Side-chain replacements in a nanobody against a CdiI domain protein

The target is a CdiI immunity protein domain-containing protein from Paenibacillus.

Target sequence: MSEDNFVTFEHYMAMYSVNNNLPPSLERLVEHFELYRTMESNEIVHELIKQIVLFKNHEFTSELVEILEMYGNGISLEQFRVLIDPLINAISK

Starting nanobody, numbered sequentially along the chain: QVQLVESGGGLVQAGGSLRLSCAASGRTAVLGTMGWFRQAPGKEREFVAAISRLDGSTYYADSVKGRFTISRDNAKNTVYLQMNSLKPEDTAVYYCAAGDSQSSPLTSPDEVNYWGQGTQVTVSS

The predicted pose of the binder on its target:
């Protein structure tokens, strides 16, 4: 039995919101990912990518909404969902 | 922005128990590792215990292993230190500590980004 959690994604978004006053865009999320990668181990960066992937196909919507309400700087769920696949493509090798 | 407030210190006889609490507040309130350090008079601040928010991994100084238990309540952003079988050598000011990084185990003062003001624990013989 696996336990899915989103603590690392929550951390990534919290740090985004400290460093940016604007809602996420693909460009801003990718720039923030590069900063995050300089601050954290490769294991944590891999965990971040894994957690973002879990939001694909409209899974874990309530968990995502809660994090976006806290740290999304006003982005709507629909706006963020548009960014998920291109974000994964940009930050994965 | 991040504030750490300790509570639960006091005077206790050797062999007794105390439970310390540390409540964190702020927008990015402690999404990394949190823990406890202590400082006895005339000594350097030393690591006691830490707990990861990511997976709940715990770390203990050898001197407290088996006697102290760290835990956290993520919903309340609060970390607890249950101290059992207290000894006079445990007398110190106990500081809550937190770091920004999830990768850091928070076992060295150099890894700490935020400190609490401290709470006194005194163990009488």
């Amino acid at each position: 039995m696996s336990e899915d959690n989103f603590v690392t994604f929550e951390h990534y978004m919290a740090m985004y919101s400290v460093n940016n006053n604007l809602p996420p865009s693909l460009e801003r999320l990718v720039e923030h990912f590069e900063l995050y990668r300089t601050m954290e181990s490769n294991e944590i960066v891999h965990e971040l990518i894994k957690q973002i992937v879990l939001f694909k196909n409209h899974e874990f919507t309530s968990e995502l909404v809660e994090i976006l309400e806290m740290y999304g700087n006003g982005i709507s769920l629909e706006q963020f969902r548009v960014l998920i696949d291109p974000l994964i493509n940009a930050i994965s090798k | 922005q991040v504030q750490l407030v300790e509570s639960g210190g006091g005077l206790v006889q050797a062999g007794g128990s105390l439970r310390l609490s540390c409540a964190a507040s702020g927008r990015t309130a402690v999404l990394g590792t949190m823990g406890w350090f202590r400082q006895a008079p005339g000594k350097e601040r030393e690591f006691v215990a830490a707990i990861s928010r990511l997976d709940g991994s715990t770390y203990y100084a050898d001197s407290v292993k088996g006697r102290f238990t760290i835990s956290r309540d993520n919903a309340k952003n609060t970390v607890y230190l249950q101290m059992n079988s207290l000894k006079p050598e445990d007398t110190a000011v106990y500081y809550c500590a937190a770091g920004d990084s999830q990768s850091s185990p928070l076992t060295s003062p150099d890894e700490v980004n935020y400190w609490g003001q401290g709470t006194q624990v005194t163990v009488s013989s």

Every structure and binding outcome here is a computed prediction, with no measurement behind it.

Round 1. Problem: Does R27→S, in the binder's CDR1, undermine what the starting design does well? Solution: No, it is predicted to keep pace. R27 hydrogen-bonds to target S17, whereas serine finds no lasting partner, so that bond seems to contribute little. The starting design remains the incumbent, the best so far.

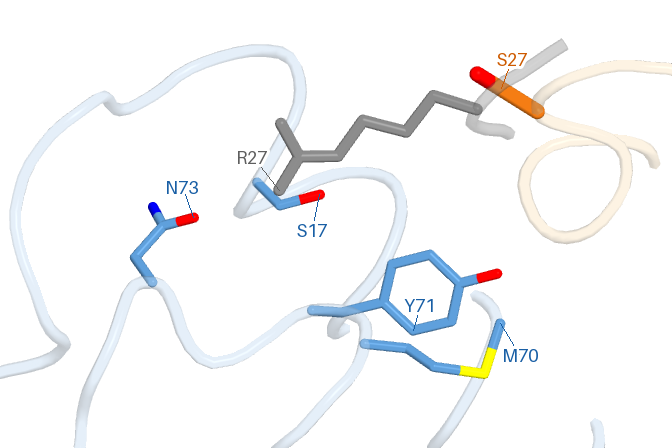
R27→S near target S17, M70, Y71 and N73, with the old side chain gray, the new one orange and target residues blue. In every panel, a dashed line is a polar contact in that particular model; the description keeps to bonds found in a majority of the models.

Round 2. Problem: How would you rate R53→F, in CDR2? Solution: Most likely neutral for predicted binding, so the incumbent stays. Arginine lies against target V7 and forms a salt bridge with target E10. Phenylalanine has no charge to offer and only grazes V7. The contacts do not explain why this loss is tolerated.

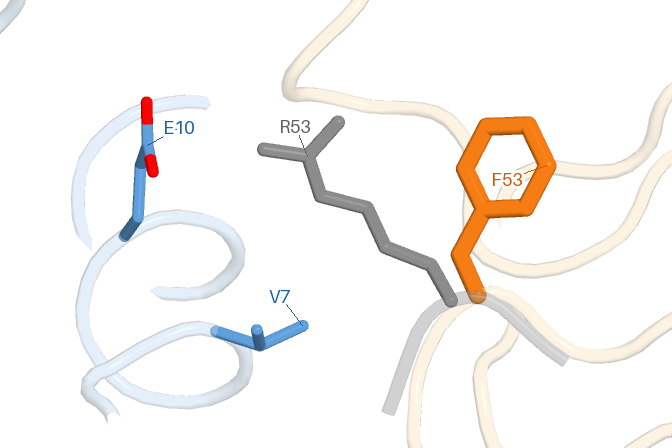
R53→F beside target V7 and E10.

Round 3. Problem: How does S101→M with S103→N, both in CDR3, compare with the incumbent? Solution: It is predicted to underperform. Both serines hydrogen-bond to target E40, and S103 also bonds to target S41 and nestles against both residues. The variant cannot be placed reliably on the target. Small hydroxyl side chains may suit this polar loop, but neither replacement is tested alone.

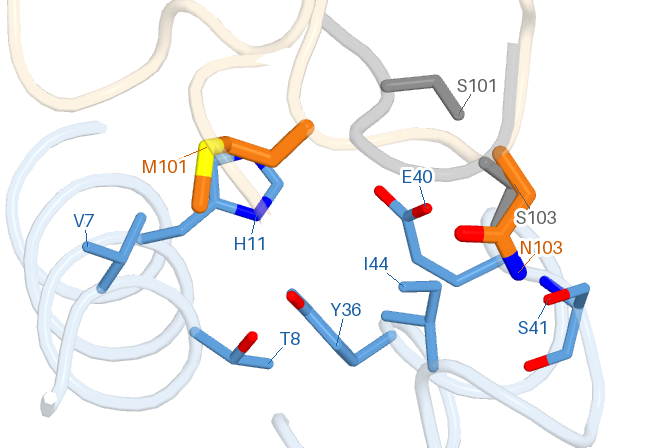
S101→M and S103→N laid onto the earlier design's pose, near target Y36, E40, S41 and I44.

Round 4. Problem: A colleague thinks S52→K, in CDR2, weakens binding. Do you agree? Solution: No, predicted binding is stronger, and K52 joins the incumbent. Neither serine nor the longer, positively charged lysine keeps a steady hold on the target, so direct contacts leave the gain unexplained.

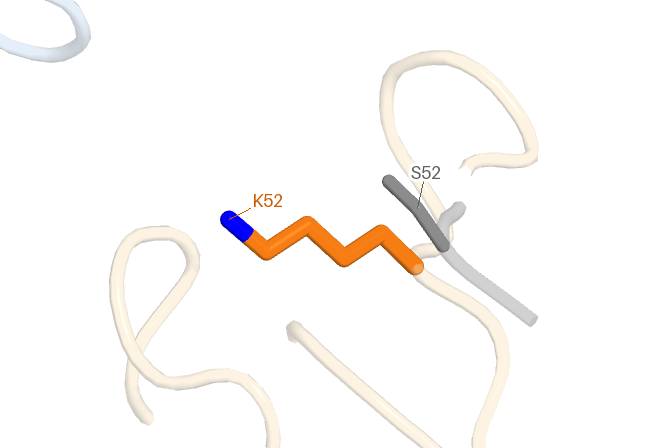
S52→K, with no target residue close enough to be drawn.

Round 5. Problem: Do V30→I in CDR1 and Q102→P in CDR3 undermine the incumbent? Solution: Yes, severely, in the prediction. V30 rests on target A14 and M15, with a backbone hydrogen bond to H11. Q102 lies against target T8, H11 and I44, bonding to T8 and, through its backbone, to E40. No dependable pose emerges for the variant. Proline restricts the backbone and lacks an amide hydrogen, making it a plausible culprit, though this pair cannot prove it.

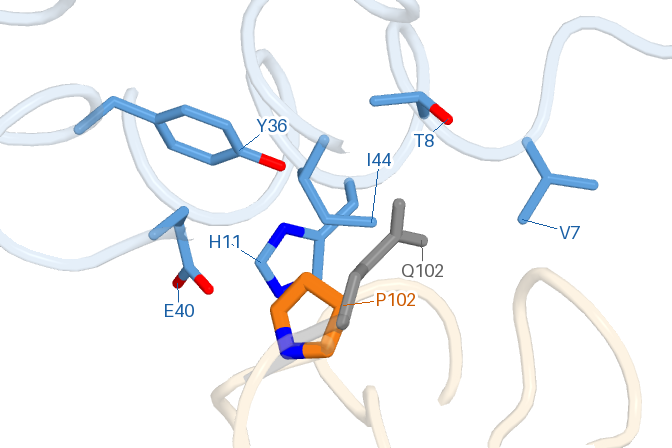
Q102→P among target T8, H11, E40 and I44.

Round 6. Problem: How would you rate V30→A in CDR1 with S103→W in CDR3? Solution: Very harmful to predicted binding, and the variant's placement is uncertain. Alanine offers less surface than valine to target A14 and M15, while tryptophan may crowd the spot where serine bonds to target E40 and S41. Either or both could be responsible.

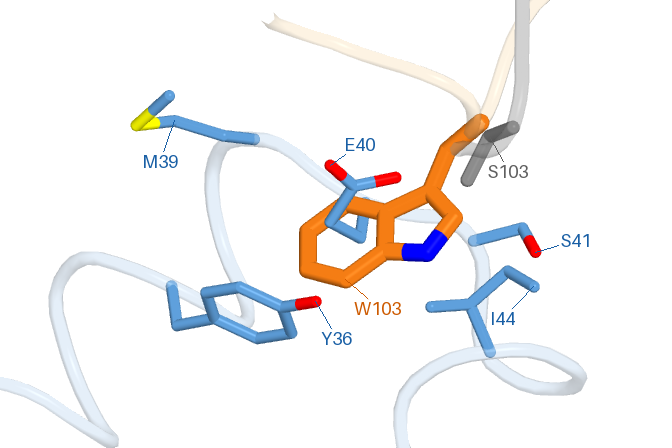
S103→W laid onto the earlier design's pose, near target M39, E40 and S41.

Round 7. Problem: How does Q102→Y, in CDR3, measure up to the incumbent? Solution: It is expected to fall short. Tyrosine retains the backbone bond to target E40 and contact with H11 and I44. However, it gives up both the hydrogen bond and the packing at target T8, meeting V7 instead. A broad, rigid ring may fit this site poorly.

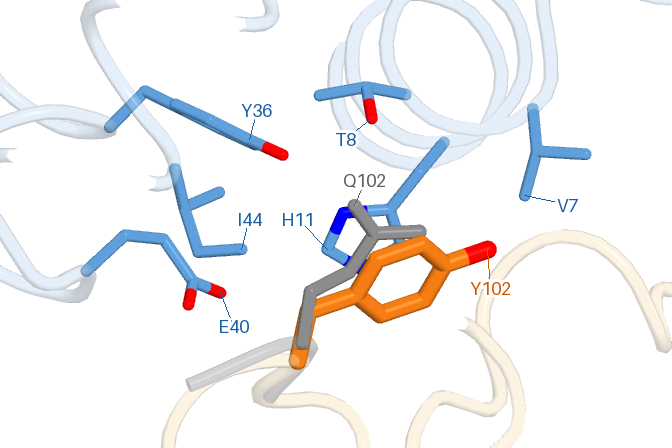
Q102→Y among target V7, T8, H11, E40 and I44.

Round 8. Problem: Does Q102→L, in CDR3, undermine what the incumbent does well? Solution: No, it is predicted to build on it, and L102 is carried forward. Leucine loses the hydrogen bond to target T8 but still fits against T8, H11 and I44 and keeps the backbone bond to E40. Since tyrosine loses the same hydrogen bond and fares worse, a moderately sized nonpolar group reaching all three residues seems to be what counts.

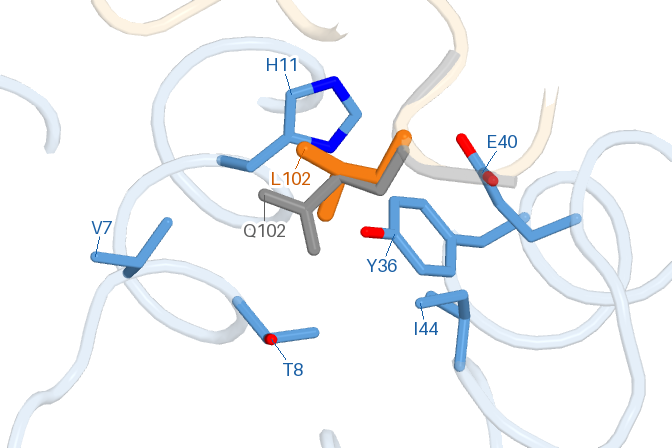
Q102→L among target T8, H11, E40 and I44.

Round 9. Problem: How does L54→V in CDR2 with L102→Y in CDR3 compare with the incumbent? Solution: It is predicted to underperform by a wide margin. L54 touches target V7 and I44, and L102 covers target T8, H11 and I44, but the variant has no trustworthy pose. Tyrosine already fares poorly in round 7. Shortening residue 54 may further disturb the same patch, though its share is unknown.

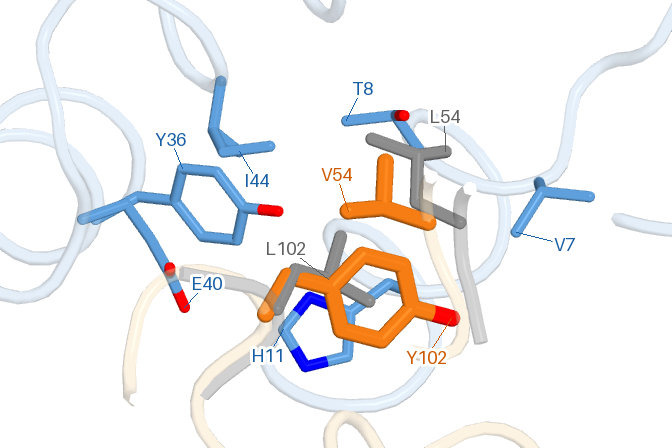
L54→V and L102→Y near target V7, T8, H11 and I44.

Round 10. Problem: A colleague expects R27→M with A29→L, both in CDR1, to bind more poorly. Is that so? Solution: Yes, the prediction agrees. Methionine trades the hydrogen bond to target S17 for contact with V18 and Y71. Leucine keeps alanine's contact with target Y71 but loses E10. Making both side chains more hydrophobic apparently does not pay, though their effects cannot be separated.

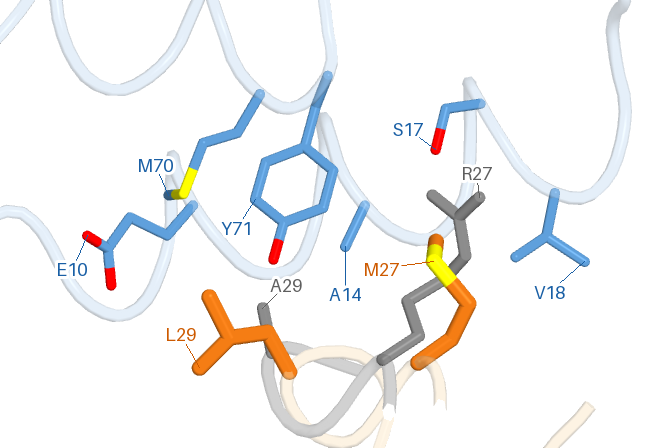
R27→M and A29→L near target E10, S17, V18 and Y71.

Round 11. Problem: Does V30→F, in CDR1, undermine the incumbent's strengths? Solution: Yes, it is predicted to. Phenylalanine preserves the backbone bond to target H11 and the packing on A14 and M15, and even reaches V18. Meanwhile, binder D100 loses touch with target M15. The ring may win its extra contact at a neighbour's expense.

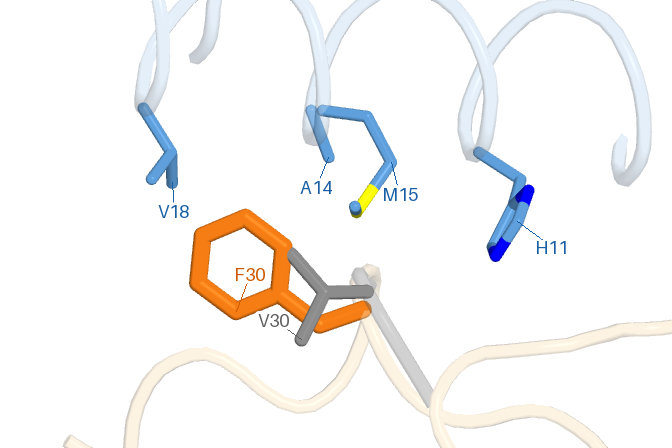
V30→F beside target H11, A14, M15 and V18.

Round 12. Problem: How would you rate V30→I in CDR1 with D100→M in CDR3? Solution: Beneficial to predicted binding, and both enter the incumbent. The partners are unchanged: both backbones bond to target H11, both residues meet target M15, and residue 30 also touches target A14. Slightly enlarging one side chain and removing the other's charge plausibly suits this nonpolar patch, but the credit belongs to the pair.

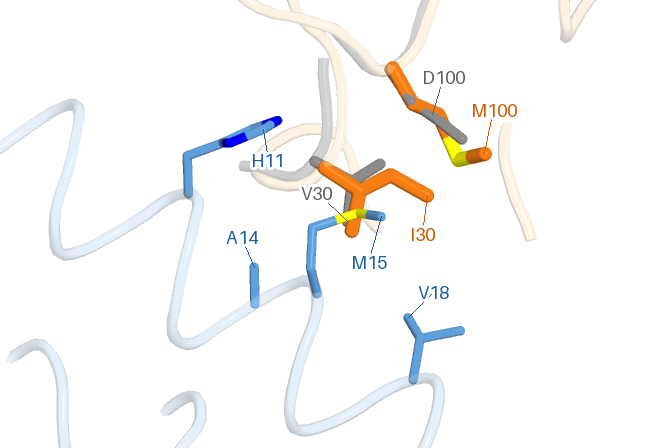
V30→I and D100→M beside target H11, A14, M15 and V18.

Round 13. Problem: A colleague suspects that L31→F in CDR1 with R53→M in CDR2 weakens binding. Do you? Solution: Yes, predicted binding is far poorer. Residue 31 only brushes target H11, before and after. Methionine loses the salt bridge to target E10 and most contact with V7, although binder R27 gains contact with target Y71. The losses at 53 may matter, but round 2 tolerates similar ones, so they are an incomplete explanation.

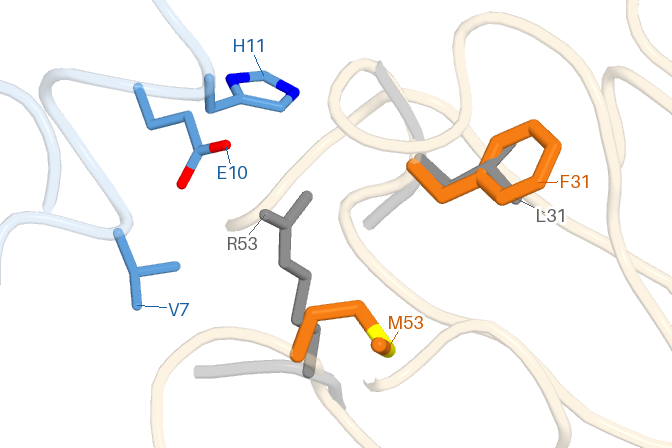
L31→F and R53→M near target V7, E10 and H11.

Round 14. Problem: Does R53→V, in CDR2, undermine the incumbent? Solution: Yes, according to the prediction. Arginine engages target V7 and E10, while valine holds neither. Lost charge alone seems insufficient as a reason, given phenylalanine's neutral result. Side-chain size may also count, or this later incumbent may rely more on R53.

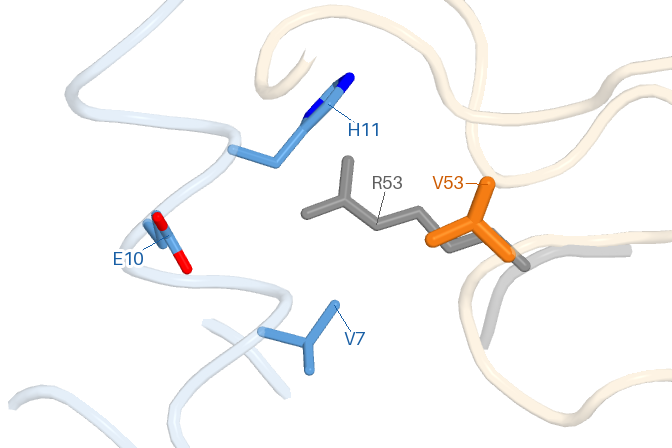
R53→V near target V7, E10 and H11.

Round 15. Problem: How would you rate L31→Y in CDR1 with S101→R in CDR3? Solution: Harmful to predicted binding. Tyrosine, like leucine, scarcely reaches target H11. Arginine exchanges serine's hydrogen bond to target E40 for one to the backbone of M39, and binder S103 loses its bonds to the side chain and backbone of target S41. The long arginine may unsettle this network, though tyrosine could contribute.

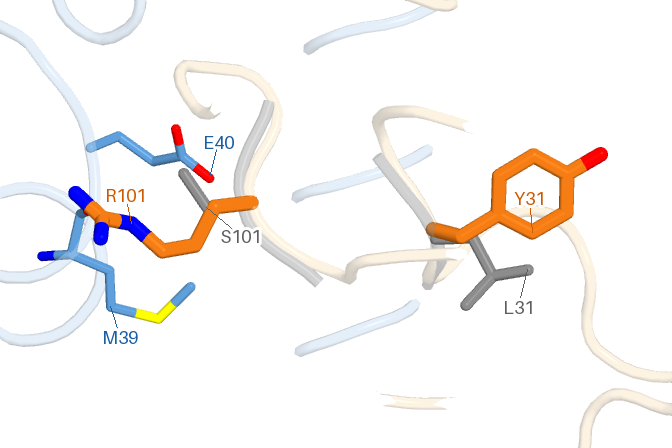
S101→R and L31→Y, with target M39 and E40.

Round 16. Problem: How does A29→G in CDR1 with D55→G in CDR2 compare with the incumbent? Solution: It is predicted to outperform it, and both replacements are kept. Where alanine leans on target E10 and Y71, G29 makes a backbone hydrogen bond to Y71. Binder R27 also shifts its packing from target V18 to Y71. Glycine's flexibility may let CDR1 settle differently. Residue 55 has no stable target contact in either form, but an indirect contribution remains possible.

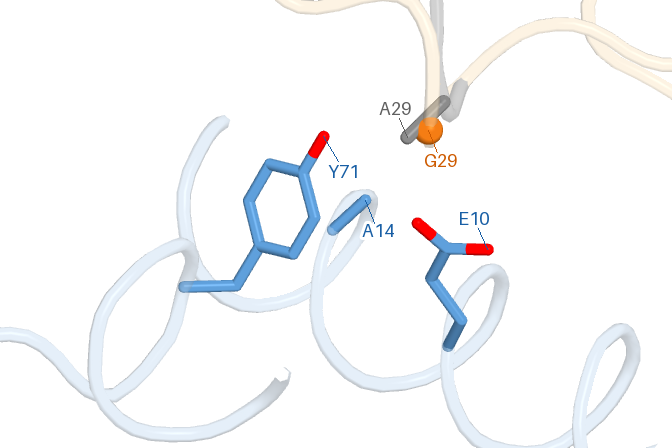
A29→G near target E10, A14 and Y71.

The best design overall carries A29→G, V30→I, S52→K, D55→G, D100→M and Q102→L. It is predicted to bind far better than the start, and its interface is modelled with confidence.

Final sequence: QVQLVESGGGLVQAGGSLRLSCAASGRTGILGTMGWFRQAPGKEREFVAAIKRLGGSTYYADSVKGRFTISRDNAKNTVYLQMNSLKPEDTAVYYCAAGMSLSSPLTSPDEVNYWGQGTQVTVSS

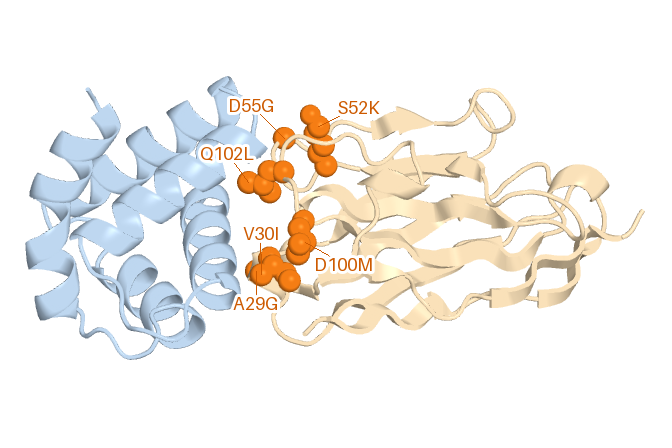
The whole final complex, with the target pale blue, the binder pale orange and side chains that differ from the start as orange spheres.

What, then, does this target want? The predictions favor nonpolar side chains of moderate size against its helices: leucine at binder position 102 on target T8, H11 and I44, and the binder pair I30 and M100 around target M15, both with backbone bonds to H11. At the target's E40 and S41 loop, they favor keeping the small, hydrogen-bonding serines at binder positions 101 and 103.

Around that core, the favored binder keeps R53 by target V7 and E10, L54 by V7, and R27 by S17 and Y71, although each arginine tolerates one replacement early on. K52 and the paired glycines at 29 and 55 also help in the models, with only G29 steadily engaging the target. The predictions argue against the aromatic rings tried at 30 and 102 and against valine at 53. On the weaker evidence of paired replacements, they also discourage proline at 102 and larger side chains at 101 and 103.